Interviewer: What surface does the binder cover on the target, a bacterial DUF3240 domain-containing protein?

Designer: Mainly an acidic helix, along with the end of another helix and the neighbouring loops. All structures and outcomes here are computed, not measured.

Interviewer: The target's sequence is MSTEQLLVLIAQNDIKDDIVDTLIELEFLSGFSLGNICGFSREHSHFNIKEQVEGYREFCKFEIMHPAAQQAALLTALALVCKHNPCRYWIMPIYQNGTLS

The starting design, a 92-residue minibinder, is GMTRLEIARVRIAVRAEIAGILDMLAASGLSPEEKRRLFEEHKAEAIERLVAYAREQAPGISEEEARAAVEAWVEKPEHVLGPYKEEVLTSN

In silico complex, binder last:
Amino acid sequence: MSTEQLLVLIAQNDIKDDIVDTLIELEFLSGFSLGNICGFSREHSHFNIKEQVEGYREFCKFEIMHPAAQQAALLTALALVCKHNPCRYWIMPIYQNGTLS
Amino acid sequence: GMTRLEIARVRIAVRAEIAGILDMLAASGLSPEEKRRLFEEHKAEAIERLVAYAREQAPGISEEEARAAVEAWVEKPEHVLGPYKEEVLTSN
């Protein structure tokens, strides 16, 4: 098992930049990835016109590899930015990580 | 200009200031009219602190540049916090 783990955060696009700012300030992070996804959540059922036509909602997904020892600091920072915009997250173990060259 | 890290630091502070004002007003019990007036007063005071903070974080920017950035960013947190802001400022 790696000493690092993966936090996956699914957020509404309107707080994307706030989450990015938060992550950039966290010096223990070497980086993170961000992508647009489409999905469904019962708790985020308000759809704009495009979403009503297509039948799904757009979110951003963050994948944040971090040392297990820093989990509490990461969650505290994310909780602050998500206080009034609740976001679903989960944490996954990383079997192995590294850099290929 | 500002580095991406300096921008992040200032925008985090902007969001914290606006959320803090709304949290205080939510606990206040004041009328919606009073809360809206105080929100604008506290926002104006926060802008002055944030301009000073931005110049501290990015010593090479002018006051005019810092102010323009802070004022623009204050609008974004109000949009993100829009439902919360509306709830706080319309209730007793």

Each round makes a mutation in the parent sequence, the best design so far. True or false: with glutamate in place of Ile12, predicted binding falls below the parent's.

Designer: True, far below. The binder's Ile12, in helix 1, rests against the target's Asp21 and Glu25, whereas the variant has no reliable placement. A new negative charge probably repels those acids. Isoleucine stays.

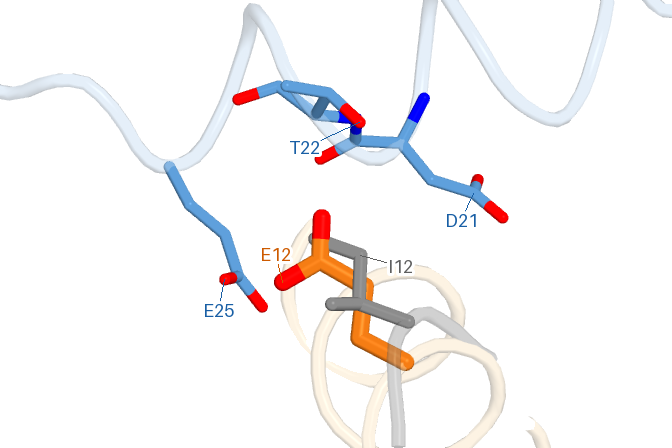
Glutamate (orange) in place of Ile12 (gray), with the target's Asp21, Thr22 and Glu25 (blue). Each close-up shows one of several predicted models, with close polar atoms joined by dashes; the text follows the consensus of the predictions, so the two can differ.

Interviewer: Summarise the predicted consequence of glutamine in place of Arg4.

Designer: Reduced binding. This helix 1 arginine forms a salt bridge with the target's Asp21 and leans on its Ile24. Neutral glutamine keeps only the Ile24 contact, suggesting that the charge matters. We keep arginine.

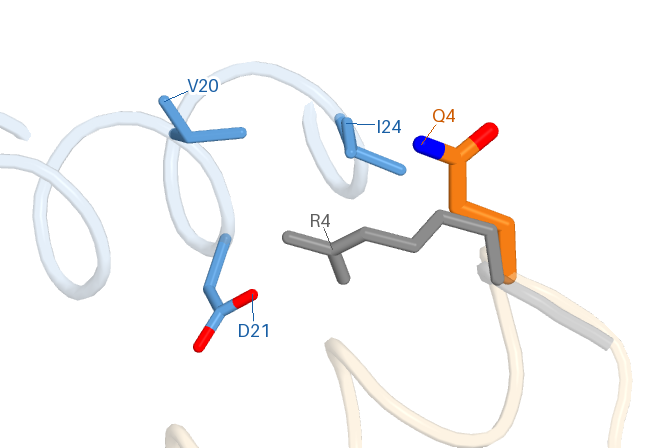
Glutamine in place of Arg4, with the target's Val20, Asp21 and Ile24.

Interviewer: Briefly: tyrosine in place of Arg15, and binding?

Designer: Greatly impairs it, in the prediction. From helix 1, Arg15 pairs with the target's Asp18 and hydrogen-bonds to the backbone of its Val81, lying against both. With tyrosine the binder finds no convincing position, perhaps because a rigid, neutral ring cannot do both jobs. Arginine remains.

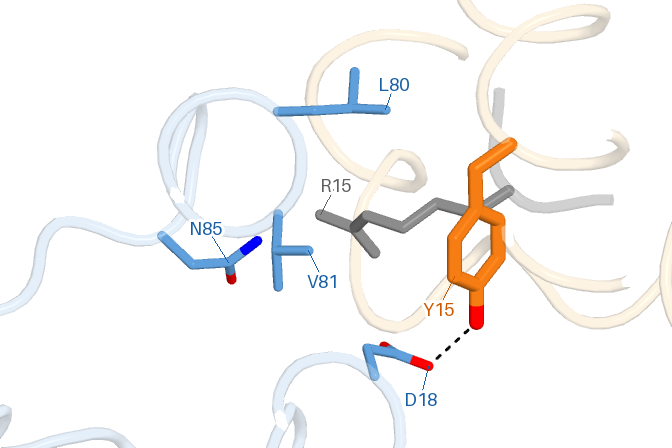
Tyrosine in place of Arg15, with the target's Asp18, Val81 and Asn85.

Interviewer: With serine in place of Ala8, would the modelled complex be more or less stable?

Designer: Less stable, so alanine stays. Ala8, also in helix 1, nestles against the target's Asp21 and Ile24. Serine adds a hydrogen bond to Asp21 but loses Ile24, and the bond apparently does not repay the lost nonpolar contact.

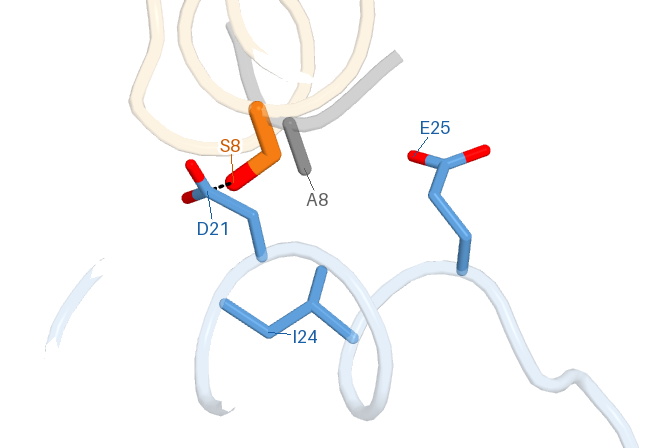
Serine in place of Ala8, with the target's Asp21, Ile24 and Glu25.

Interviewer: True or false: valine in place of Asp23 weakens predicted binding.

Designer: False; it is about the same. Asp23, further along helix 1, forms a salt bridge with the target's Lys83, while valine makes no lasting contact. The binder's Arg9 gains a salt bridge to the target's Glu25, so either that compensates or the original bridge contributes little. The parent is unchanged.

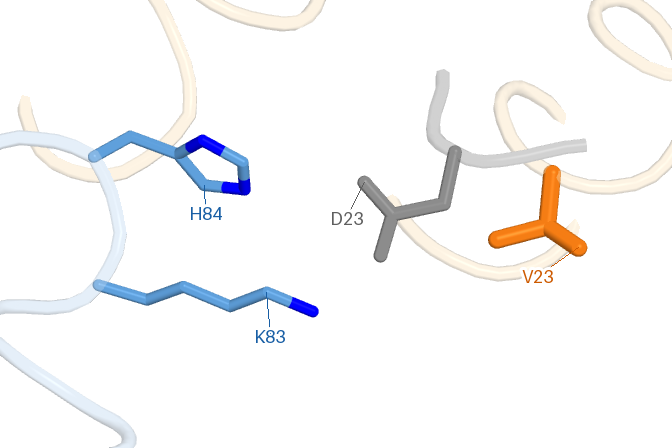
Valine in place of Asp23, with the target's Lys83 and His84.

Interviewer: Sum up the prediction for phenylalanine in place of Leu81.

Designer: Enhanced binding, and this becomes the parent sequence. Both side chains reach from the binder's helix 3 to the target's His84, but a flat aromatic ring may fit histidine better. The salt bridge from the binder's Arg9 to Glu25 appears here too, though it came with no overall gain last round.

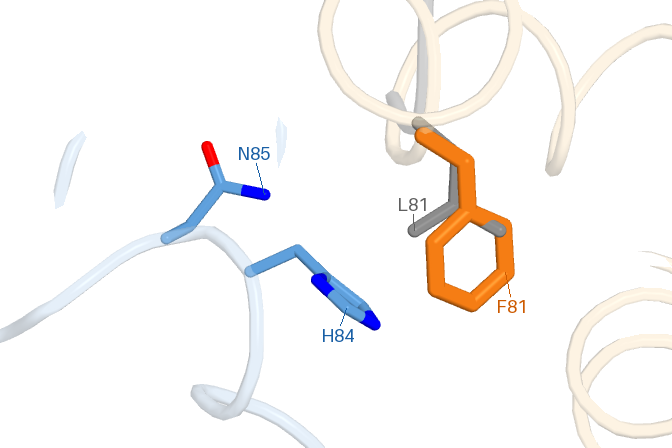
Phenylalanine in place of Leu81, with the target's His84 and Asn85.

Interviewer: Briefly: glutamine in place of Arg11?

Designer: It severely impairs predicted binding. Glutamine still touches the target's Asp21 from helix 1, but without arginine's salt bridge. The binder's Arg15 gains a hydrogen bond to the target's Thr22, while its Arg9 loses the bridge to Glu25 and its Val80 a backbone hydrogen bond to Asn85. The charge may steady the wider interface, and we retain it.

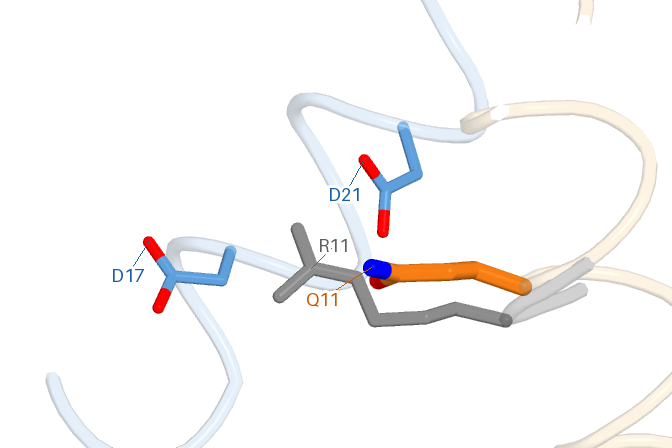
Glutamine in place of Arg11, with the target's Asp17 and Asp21.

Interviewer: Would tyrosine in place of Ile12 make the computed complex more or less stable?

Designer: Far less stable. Isoleucine's fit against the target's Asp21 and Glu25 gives way to an uncertain binding position. Tyrosine is neutral, so bulk is the likelier problem this time. Isoleucine stays, its compact nonpolar shape seemingly suited to the spot.

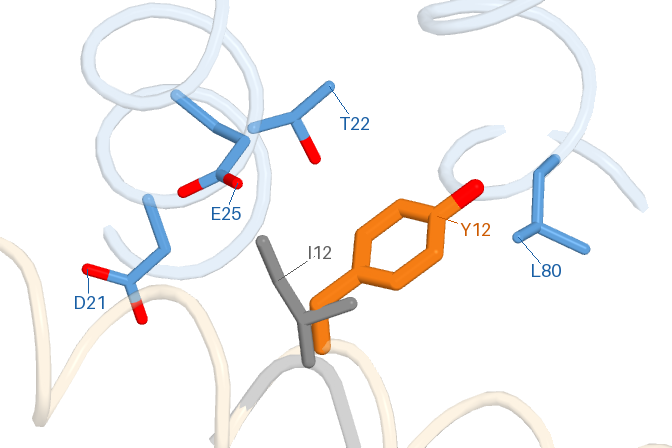
Tyrosine in place of Ile12, with the target's Asp21, Thr22 and Glu25.

Interviewer: True or false: with glycine in place of Ala8, the binder is expected to bind less well.

Designer: True. Without alanine's methyl group, it loses the target's Ile24 and only grazes Asp21. The backbone hydrogen bond from the binder's Val80 to the target's Asn85 also goes. Glycine may loosen the helix as well as leave a gap, and it is not adopted.

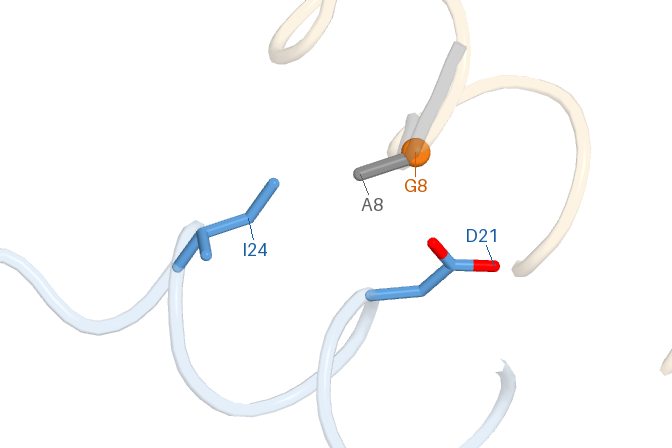
Glycine in place of Ala8, with the target's Asp21 and Ile24.

Interviewer: Summarise what tyrosine in place of Leu5 does.

Designer: It enhances predicted binding and joins the parent sequence. In the outgoing parent, this helix 1 leucine only brushes the target's Ile24 and Glu25. Tyrosine settles against Ile24, its larger ring probably covering more of that hydrophobic side chain.

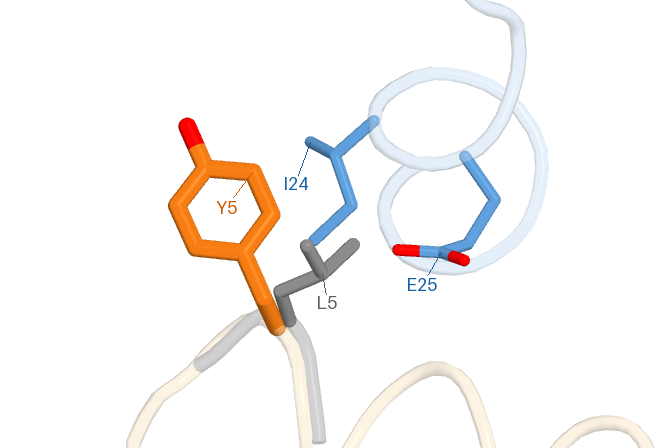
Tyrosine in place of Leu5, with the target's Ile24 and Glu25.

Interviewer: In short: tyrosine in place of Arg9, and binding?

Designer: Predicted binding drops sharply, so arginine stays. Both residues lie against the target's Glu25 from helix 1, and the binder's Val80 loses touch with the target's Val81. Those contacts hardly explain so large a drop, though removing a positive charge beside an acidic surface may contribute.

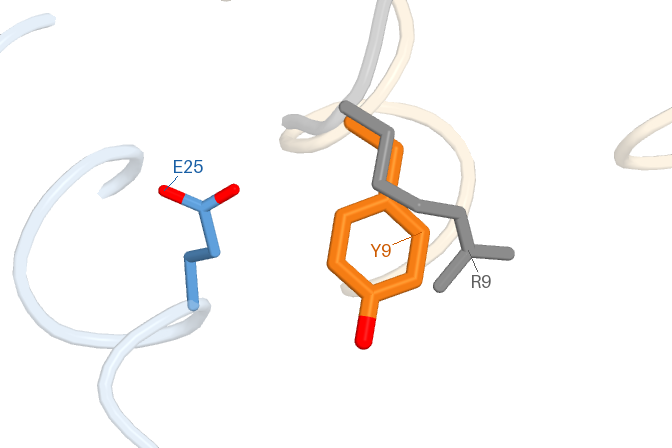
Tyrosine in place of Arg9, with the target's Glu25.

Interviewer: With tyrosine in place of Arg15 in the current parent, would the modelled complex be more or less stable?

Designer: Much less stable, as before. Here Arg15 forms salt bridges with the target's Asp18 and Asp21, and the tyrosine variant again cannot be placed with confidence. The mutations adopted since do not seem to make this charge dispensable, so it remains.

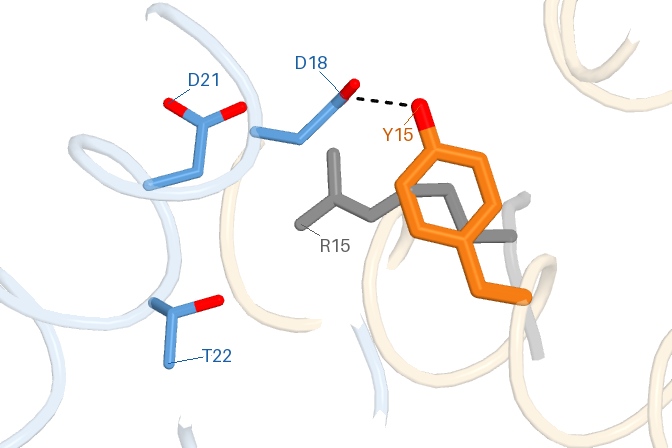
Tyrosine in place of Arg15, with the target's Asp18, Asp21 and Thr22.

Interviewer: True or false: arginine in place of Ala8 lowers predicted binding.

Designer: True, and by a lot. Alanine sits close against the target's Asp21 and Ile24, while arginine leaves no trustworthy arrangement of the complex. Its charge suits the surface, but there is probably no room for it. Alanine is kept.

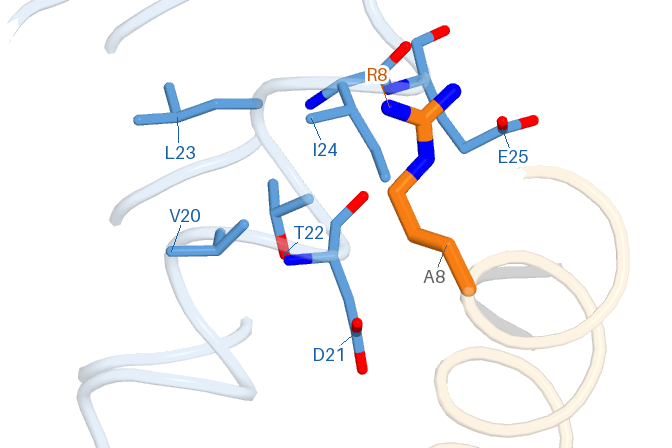
Arginine in place of Ala8, laid onto the earlier design's pose, with the target's Asp21, Ile24 and Glu25.

Interviewer: Sum up the predicted effect of glutamine in place of Pro77.

Designer: Enhanced binding, giving a new parent sequence. Proline, in helix 3, has no consistent contact with the target, but glutamine hydrogen-bonds to its Asp18. The binder's Arg15 gives up its bridge to Asp21, now resting on the target's Val81 and hydrogen-bonding to that residue's backbone and to Asn85. The binder's Val80 leaves the target's Asp18 and Val81. Both the new bond and this rearrangement may contribute.

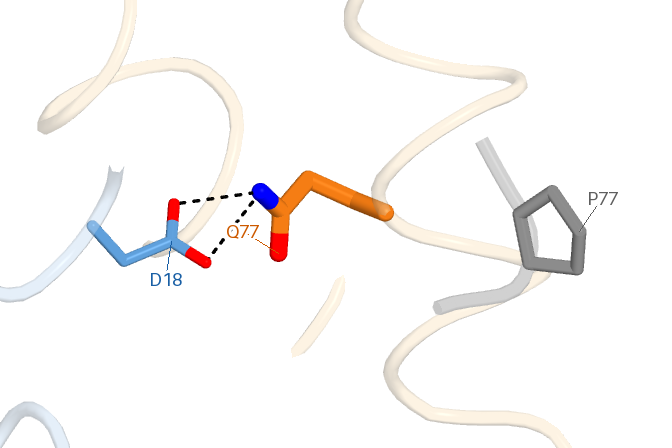
Glutamine in place of Pro77, with the old binder laid onto the new pose and the target's Asp18.

Interviewer: Briefly: phenylalanine in place of Tyr5?

Designer: Essentially no effect on predicted binding. Either ring lies against the target's Ile24, which suggests that the ring does the work and the hydroxyl adds little. The parent keeps tyrosine.

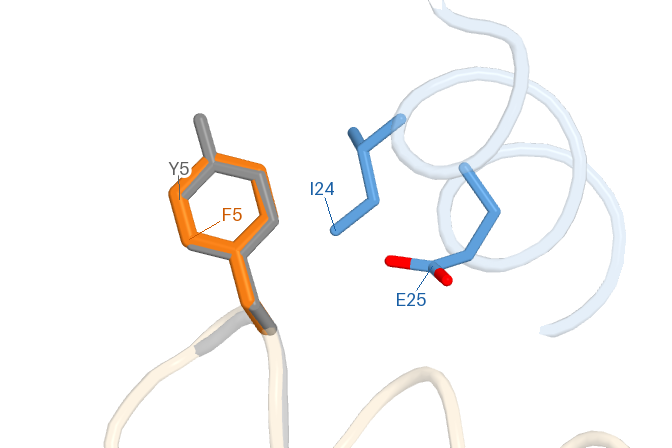
Phenylalanine in place of Tyr5, with the target's Ile24 and Glu25.

Interviewer: Would asparagine in place of Gln77 leave the computed complex more or less stable?

Designer: Less stable. Asparagine has the same amide on a shorter stem, and apparently cannot reach the target's Asp18 as glutamine does. The binder's Lys76 forms a salt bridge with Asp18 instead, and its Val80 loses contact with the target's Asp14. Glutamine stays.

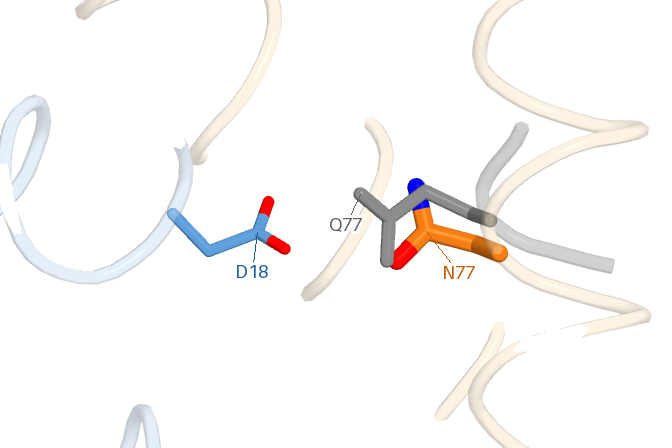
Asparagine in place of Gln77, with the target's Asp18.

Interviewer: Which design is best overall?

Designer: The one with tyrosine in place of Leu5, glutamine in place of Pro77 and phenylalanine in place of Leu81. It is predicted to bind far better than the start, with a confidently modelled interface. Its sequence is GMTRYEIARVRIAVRAEIAGILDMLAASGLSPEEKRRLFEEHKAEAIERLVAYAREQAPGISEEEARAAVEAWVEKQEHVFGPYKEEVLTSN

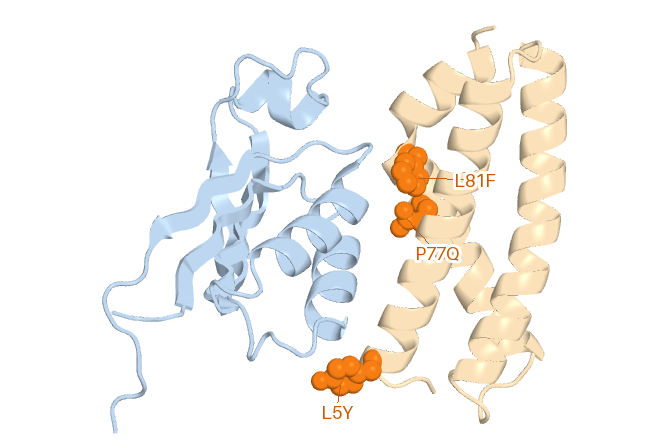
The whole final complex, with the target pale blue, the binder pale orange and the side chains that differ from the start as orange spheres.

Interviewer: What does this target want from a binder?

Designer: The predictions favor positive charge along helix 1, facing the target's acids: Arg4 and Arg11 at Asp21, Arg15 at Asp18, and Arg9 beside Glu25. Between those arginines they favor close nonpolar fits, with alanine at binder position 8 and isoleucine at 12, plus an aromatic ring at 5 against the target's Ile24.

On helix 3, they favor glutamine at 77, long enough to reach the target's Asp18, and phenylalanine at 81 against its His84. The binder's Val80 and Tyr84 also make contact but are untested, and its Asp23 seems replaceable.

They argue against neutral replacements for those arginines, an acid at 12, bulk at 8 or 12, serine or glycine at 8, and a shorter amide at 77.